Designing a small binder for the UvrD2 helicase

A lone tyrosine sits among the hydrophobic side chains and lysine-rich helices of this site on the ATP-dependent DNA helicase UvrD2 from Pelotomaculum. The binder is an 88-residue helical miniprotein. All structures and binding outcomes here are computed predictions, not laboratory measurements.

Target sequence: MKQGGLSTPCSNLEPYAHFNTFCACAKEEVIISKNGKEDLVRELKRFRLIKSREESIAVYLIFNKEEMDALITAYPTSEDELLKEKGFGKIKVGKYGKDILEIFKE

Starting binder: SEEEEEEEEEDKLSPEEKALVRGVKAVANAMDNGSGDAKKILANAEKLIKALEKFKKSNPGSKAIDSALKYLTQQLAIFRKLIGLSSQ

Computed backbone of the complex, before any changes:
Amino acid sequence: MKQGGLSTPCSNLEPYAHFNTFCACAKEEVIISKNGKEDLVRELKRFRLIKSREESIAVYLIFNKEEMDALITAYPTSEDELLKEKGFGKIKVGKYGKDILEIFKE
Amino acid sequence: SEEEEEEEEEDKLSPEEKALVRGVKAVANAMDNGSGDAKKILANAEKLIKALEKFKKSNPGSKAIDSALKYLTQQLAIFRKLIGLSSQ
């Protein structure tokens, strides 16, 4: 019959043994992947989602994908640099600027 | 993933909703840039708020319009403070 018929939560431990290689990458990821594009996208989207929930507005009103990609390319390190980015003027920088810049410091 | 889902939500809006959201973004961007035409920006924002409220009255289940209205109202409050700090 199906060998997975005994499947209880315990069987997940065996796949996690294979994940040791993946977990090791995750550990190194935490230390060295701070400047990867995928990490920046993940952090910016997490921030956007958090703010969207706090303000009860759609995520694309905080910034859209085009604006996020431009931020990653510009890699702003100051509010003055952030102000130069399309879609980030005085109000958005006042609301989100410090938190966005913290993402790029890492 | 979540980012594609969020962008697809904007794309799933009705044409009328899309037009209103685009207008909100345009007015909010004008506020953000701090143009020298503050009276026109205020007038456009007020007209757009009325349009959003009218649409909301006919379409009470539209979360996108509720979002857009909240966003525009928040932006307008901040904008008024900014232009008021330069006067008086």

Initially, the binder's helix 1 lies by the target's Arg48, Val59 and Tyr60, helix 2 reaches Leu61 and the Gly89–Lys92 stretch, and helix 4 covers Ile57 and Ile91. Each round makes changes to the current lead, the best binder so far.

Round 1. Would you keep N29R/G34Q/S67M or drop it? Result: Keep it; predicted binding improves, and it becomes the current lead. On helix 4, Ser67 touched the target's Ile57 and hydrogen-bonded to the Ala58 backbone. Met67 gives up that bond but lies across Ser56, Ile57 and Ala58, plausibly burying more nonpolar surface. Arg29 on helix 2 and Gln34 in the next loop only graze the target, though either could contribute.

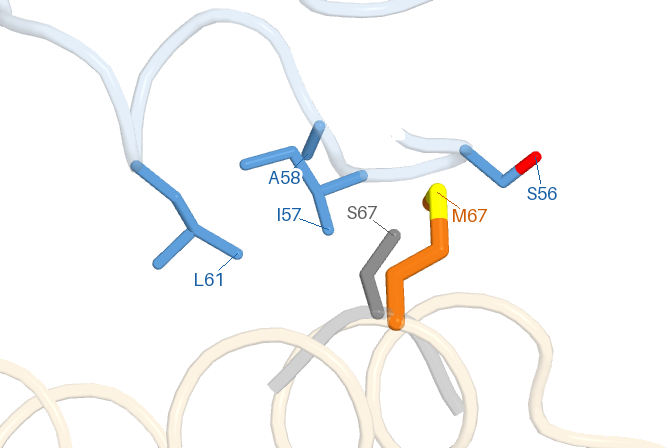
S67M beside the target's Ser56, Ile57, Ala58 and Leu61, with the old side chain gray, the new one orange and target residues blue. In every panel, a dashed line is a polar contact in that particular model; the discussion ignores those that don't recur across predictions.

Round 2. True or false: E10Q/D32S/A68Q would favor binding. Result: False; predicted binding is far worse. In the current lead, Asp32 on helix 2 hydrogen-bonds to the target's backbone from Gly89 to Lys92, Glu10 on helix 1 rests on Tyr60, and Ala68 on helix 4 brushes Leu61. The variant cannot be placed reliably, so its contacts are unknown.

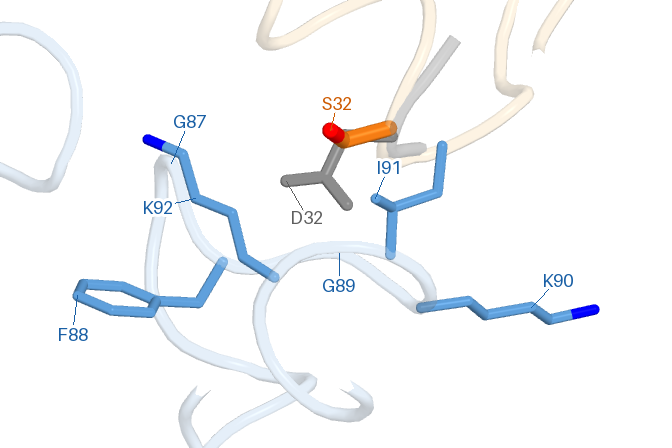
D32S at the target's Gly87–Lys92 stretch.

Round 3. Would E7N/D32N be preferred over the current lead? Result: No, the lead is predicted to bind far better. On helix 1, Asn7 loses the salt bridge Glu7 made with the target's Arg48. Asn32 keeps only part of the aspartate's hydrogen bonding. The target's Lys90 begins a helix, where exposed backbone NH groups generally welcome a negative charge, so either lost carboxylate could matter.

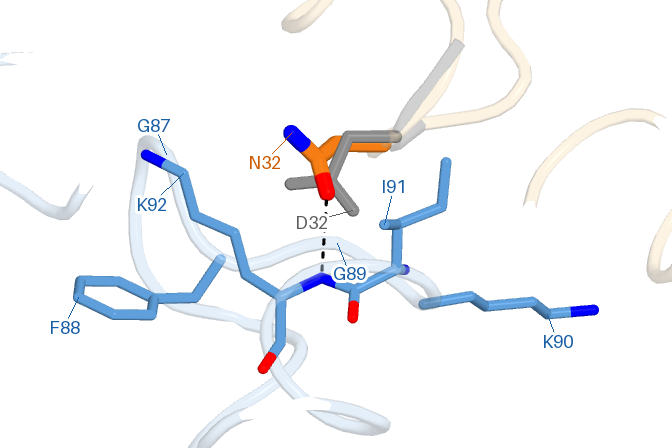
D32N beside the target's Gly89, Lys90, Ile91 and Lys92.

Round 4. Does E6D/E10R/D32T make the binder stick better? Result: No, predicted binding falls sharply. The changes replace Glu6 and Glu10, which lie against the target's Val59 and Tyr60, and put a neutral, branched threonine where Asp32 meets the backbone. No dependable bound structure emerges to separate their effects.

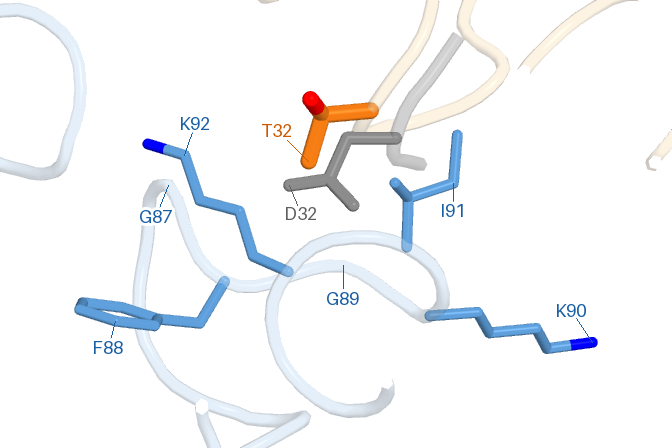
D32T at the target's Gly87–Lys92 stretch.

Round 5. Keep or drop E10N/R29F/N33L? Result: Drop it; predicted binding suffers badly. The shorter Asn10 no longer reaches the target's Tyr60, and the binder's Lys70 leaves Ile57. On helix 2, Phe29 and Leu33 only skim the target's Gly87–Gly89 loop, so these hydrophobic side chains apparently gain little burial to offset the losses.

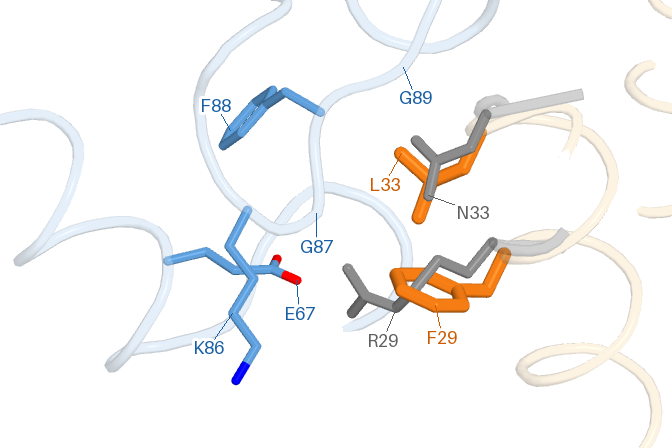
R29F and N33L near the target's Glu67 and Lys86–Gly89.

Round 6. True or false: D32N/A64S would favor binding. Result: False; it is predicted to disfavor binding strongly. Ala64 on helix 4 has only a glancing contact with the target's Tyr60, and the variant has no trustworthy pose. Asparagine is close to aspartate in shape, so suspicion falls on the missing charge at position 32, although Ser64 is not cleared.

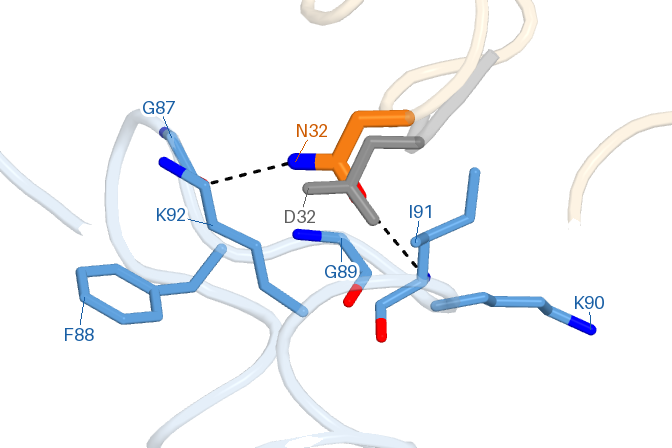
D32N at the target's Gly87–Lys92 stretch.

Round 7. Would E6M/N33H be preferred over the current lead? Result: Yes, it is predicted to bind better and becomes the new lead. Met6 lies on the target's Val59 as Glu6 did, but offers it a nonpolar partner. His33 settles against Gly89, which Asn33 only brushed. Either could explain the gain.

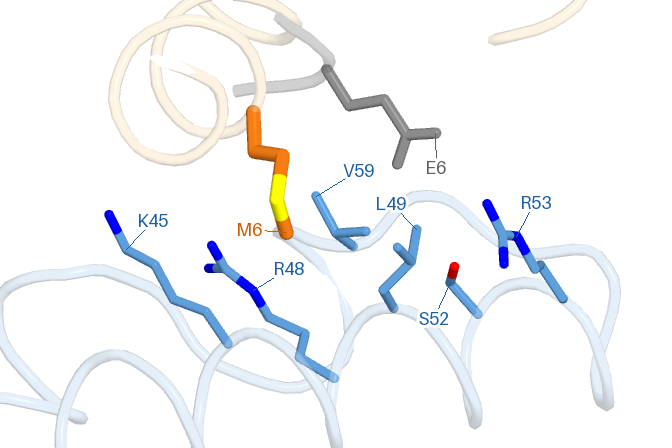
E6M near the target's Arg48, Leu49 and Val59.

Round 8. Does M31I/D32T/I78N improve the binder's grip? Result: No, predicted binding is much worse. In the current lead, the target's Ile91 is touched lightly by Met31 on helix 2 and more fully by Ile78 on helix 4. Making position 78 polar while removing Asp32 probably disrupts both packing and hydrogen bonding, but the modelled pose is too uncertain to confirm this.

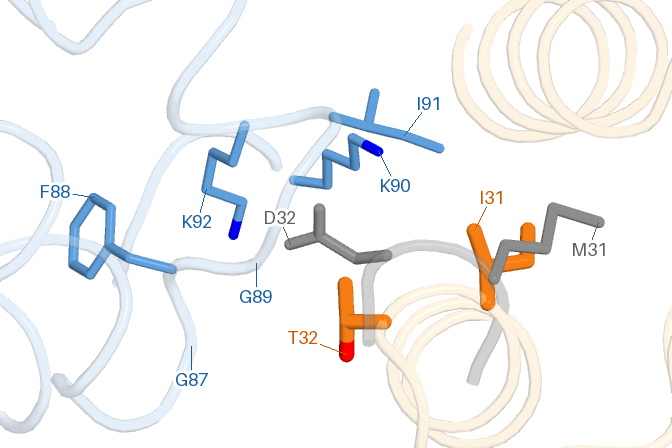
D32T and M31I by the target's Gly87–Lys92, with the variant laid onto the earlier design's pose.

Round 9. Keep or drop M6L/E9I/R29Q? Result: Drop it; predicted binding suffers. Leu6 still meets the target's Val59, and position 9 on helix 1 makes no lasting contact before or after. Gln29 removes a positive charge from beside the target's Lys86, which might be expected to help, but also loosens the packing Arg29 had there. The contacts give no clear cause.

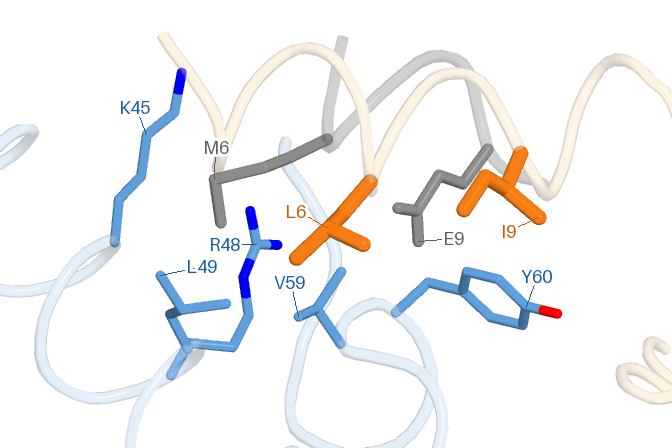
M6L and E9I near the target's Arg48, Leu49, Val59 and Tyr60.

Round 10. True or false: M6S/E10D/K70E would favor binding. Result: False; predicted binding declines. Ser6 loses the target's Val59, Asp10 loses Tyr60, and Glu70 on helix 4 keeps Ile57 but loses Ser56. The binder's Glu3 also leaves Lys45. Each new side chain is shorter, suggesting that reach matters and that added negative charge does not make up for it.

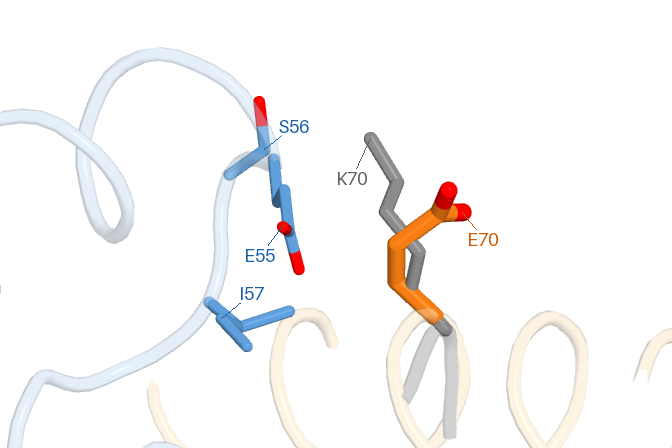
K70E beside the target's Glu55, Ser56 and Ile57.

Round 11. Would K39E/K70R/Y71F be preferred over the current lead? Result: Yes, predicted binding is better, and these changes carry forward. Arg70 keeps the lysine's contacts with the target's Ser56 and Ile57 and adds a hydrogen bond to the Ser56 backbone. Phe71 stays on Ile57 and Leu61, a hydrophobic pair suited to its ring, while giving up the tyrosine's bond to the Leu61 backbone. Position 39 on helix 3 remains clear of the target. No change is tested alone.

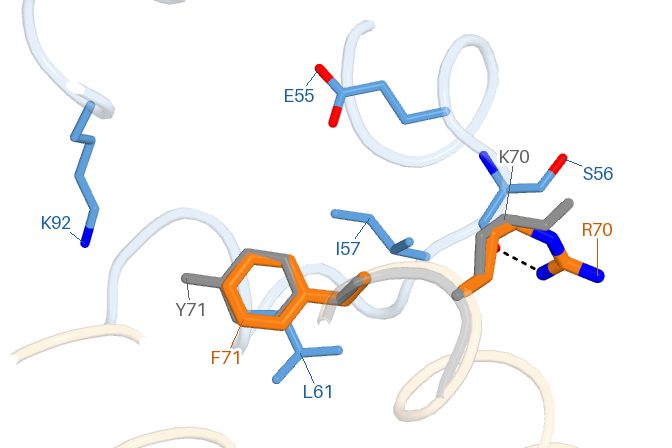
K70R and Y71F near the target's Ser56, Ile57 and Leu61.

Round 12. Does K47R/M67A/Q74N make the binder stick better? Result: No, predicted binding worsens. Ala67 retains only the target's Ile57, losing Ser56 and Ala58, and the binder's Arg70 also comes off Ile57. Position 47 on helix 3 stays out of contact, and position 74 on helix 4 is marginal either way. Thinner coverage around Ile57 is the likeliest cause, despite new contacts from Met6 and Val21.

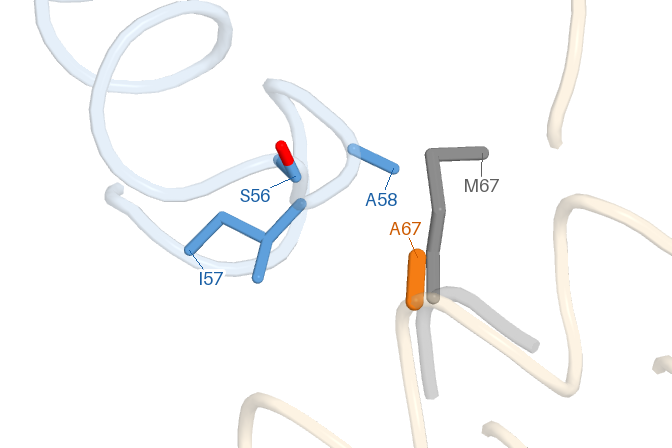
M67A beside the target's Ser56, Ile57 and Ala58.

Round 13. Keep or drop K63F/M67A/A68S? Result: Drop it; modelled binding weakens. On helix 4, Phe63 reaches the target's Ile57 and Ala58, which Lys63 did not, and Ser68 grazes Leu61 as the alanine did. Yet Ala67 again covers less, and Arg70 again leaves Ile57. The added ring seems an inadequate substitute for the methionine.

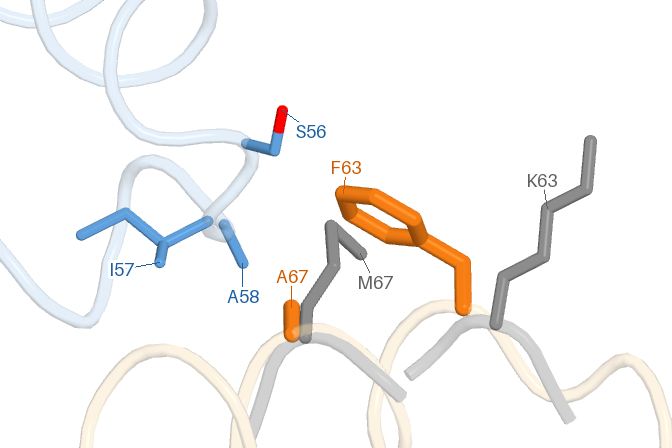
M67A and K63F beside the target's Ser56, Ile57 and Ala58.

Round 14. True or false: E3I/E7K/I78M would favor binding. Result: False; predicted binding is worse. Glu3 and Glu7 on helix 1 both form salt bridges with the target's Arg48, while Ile3 and Lys7 hold no steady contact. The binder's Glu2 also loses Arg53. Met78 preserves the packing on Ile91 and Lys95, so lost charge pairing is the more plausible explanation.

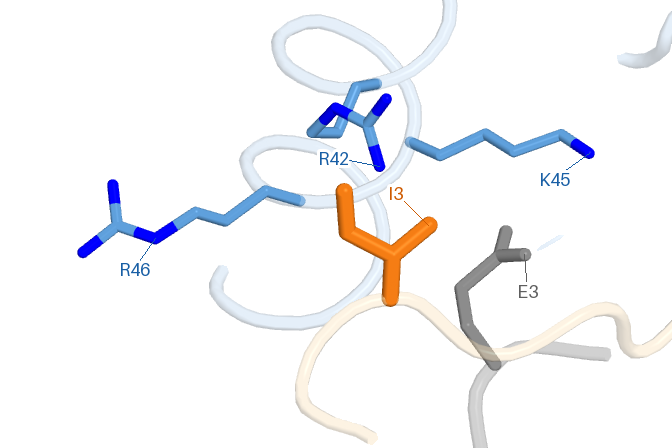
E3I near the target's Arg42, Lys45 and Arg46, with the old binder laid onto the new pose.

Round 15. Would E2Q/D32Q/R70L be preferred over the current lead? Result: No, the lead is predicted to bind far better. The changes replace Glu2, which pairs with the target's Arg53, along with Asp32 and Arg70, which both bond to target backbone. Leucine's side chain cannot hydrogen-bond, and glutamine lacks the acids' charge. The variant's placement is too uncertain to apportion blame.

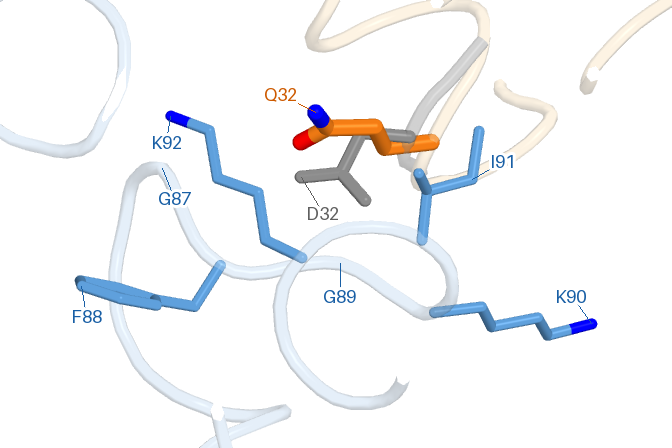
D32Q at the target's Gly87–Lys92 stretch.

Round 16. Does E7M/K63F tighten binding? Result: No, predicted binding drops. Met7 cannot pair with the target's Arg48, and this time Phe63 finds no stable contact. The binder's Glu2 loses Leu49 and Arg53, and Glu3 loses Lys45, suggesting that Glu7 helps hold the start of helix 1 in place.

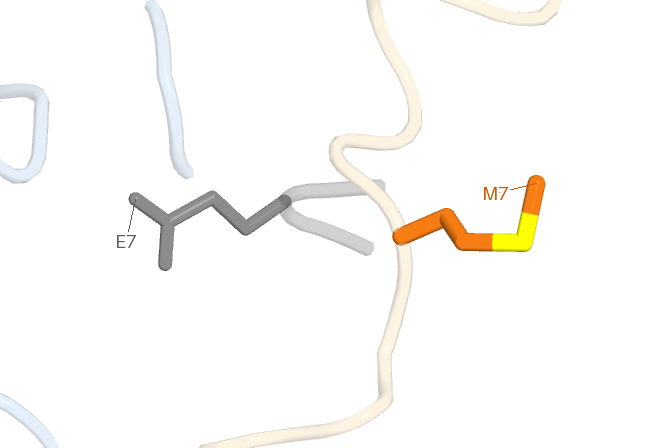
E7M with the old binder laid onto the new pose and no target residue close enough to draw.

Round 17. Keep or drop D32S/Q74H/L82M? Result: Drop it; predicted binding suffers greatly. Ser32 retains the aspartate's hydrogen bonds to the target's Gly89–Lys92 backbone, His74 only skims Lys95, and Met82 on helix 4 adds Lys90 to the leucine's contact with Ile91. Elsewhere, some contacts form while the binder's Gln75 leaves Ile91 and Ile78 leaves Lys95. This hardly explains so large a fall; the charge at position 32 may matter beyond its hydrogen bonds.

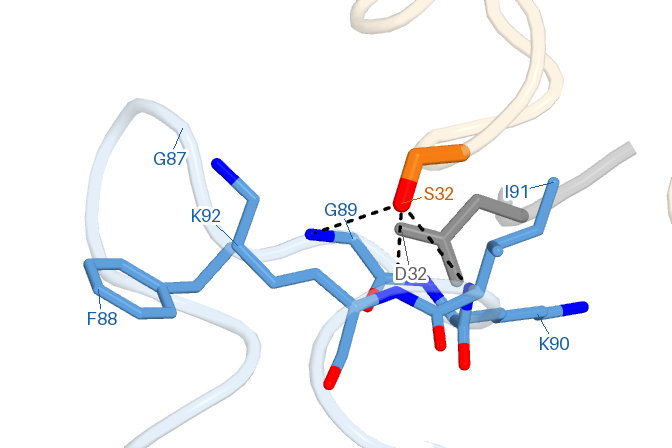
D32S beside the target's Gly89, Lys90, Ile91 and Lys92.

Round 18. True or false: E2D/V21A/Q75L would favor binding. Result: False; predicted binding is far worse. The shorter Asp2 loses the target's Leu49 and Arg53, and the binder's Glu3 loses its bridge to Arg48. Ala21 on helix 2 gives up a faint contact with Tyr60. Leu75, though hydrophobic, touches Ile91 less than Gln75 did. The binder's Lys25 also shifts from Leu61 to Tyr60. Several losses may add up.

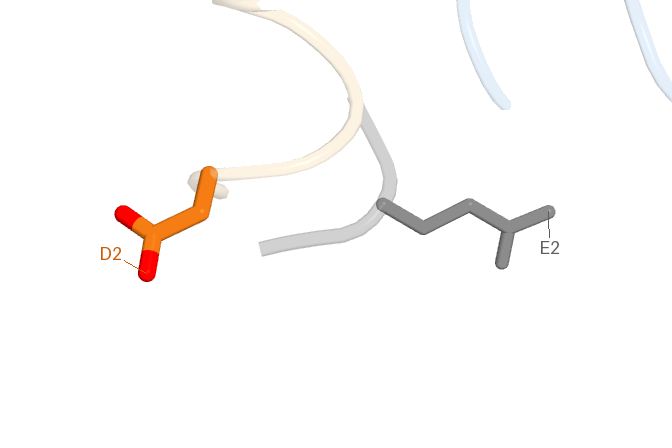
E2D with the old binder laid onto the new pose and no target residue close enough to draw.

Round 19. Would E2P/H33N be preferred over the current lead? Result: No; they are predicted to bind about equally, and the lead stays. Pro2 loses the target's Leu49 and Arg53, Glu3 loses its bridge to Arg48, and Asn33 only brushes Gly89, while the binder's Val21 gains Tyr60. The lost contacts therefore look dispensable here, which suggests that round 18's large drop involves more than position 2.

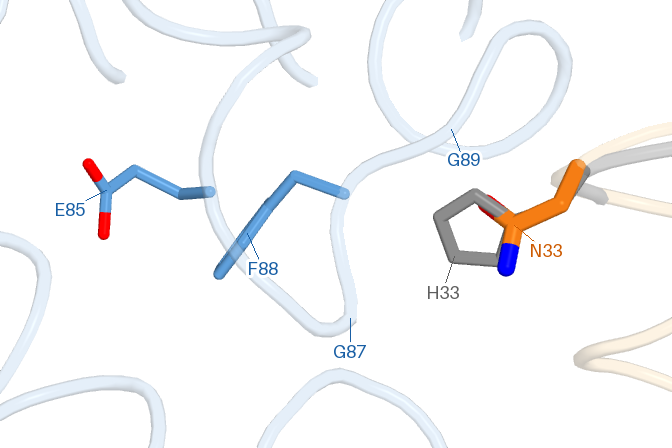
H33N near the target's Glu85, Gly87, Phe88 and Gly89.

The best design overall comes from round 11 and carries E6M/N29R/N33H/G34Q/K39E/S67M/K70R/Y71F. Its modelled interface is confident, and it is predicted to bind far better than the starting binder.

Final binder: SEEEEMEEEEDKLSPEEKALVRGVKAVARAMDHQSGDAEKILANAEKLIKALEKFKKSNPGSKAIDMALRFLTQQLAIFRKLIGLSSQ

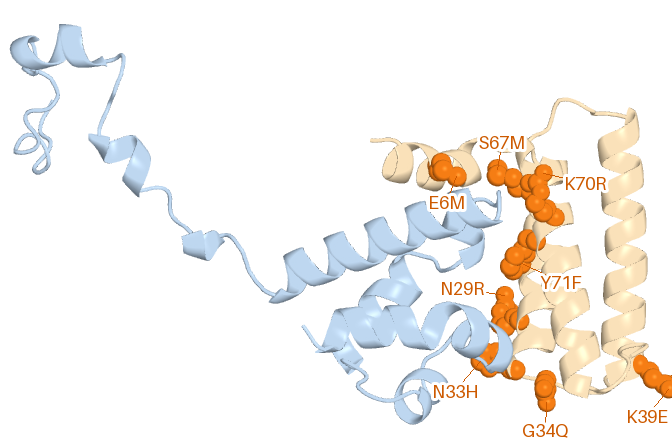
The final complex, with the target pale blue, the binder pale orange and side chains that differ from the start shown as orange spheres.

What does this target want? Because changes always come in groups, each preference is an inference. Most consistently, the predictions favor aspartate at binder position 32, facing the target's Gly89–Lys92 backbone. Every variant with serine, threonine, asparagine or glutamine there fares far worse.

Around the target's Ser56–Leu61, the predictions favor long or bulky side chains on the binder: Met6 on Val59, Glu10 on Tyr60, Met67 across Ser56–Ala58, Arg70 bonding to the Ser56 backbone, and Phe71 on Ile57 and Leu61. They also favor an acid at position 7 to pair with the target's Arg48, while the binder's Glu2, Glu3 bridge and His33 look less essential. The binder's Gln75, Ile78 and Leu82 complete the interface over the target's Ile91.

The predictions argue against neutralizing the binder's Asp32 or Glu7, shortening positions 6, 10 or 67, and adding hydrophobic side chains that find little target surface to cover.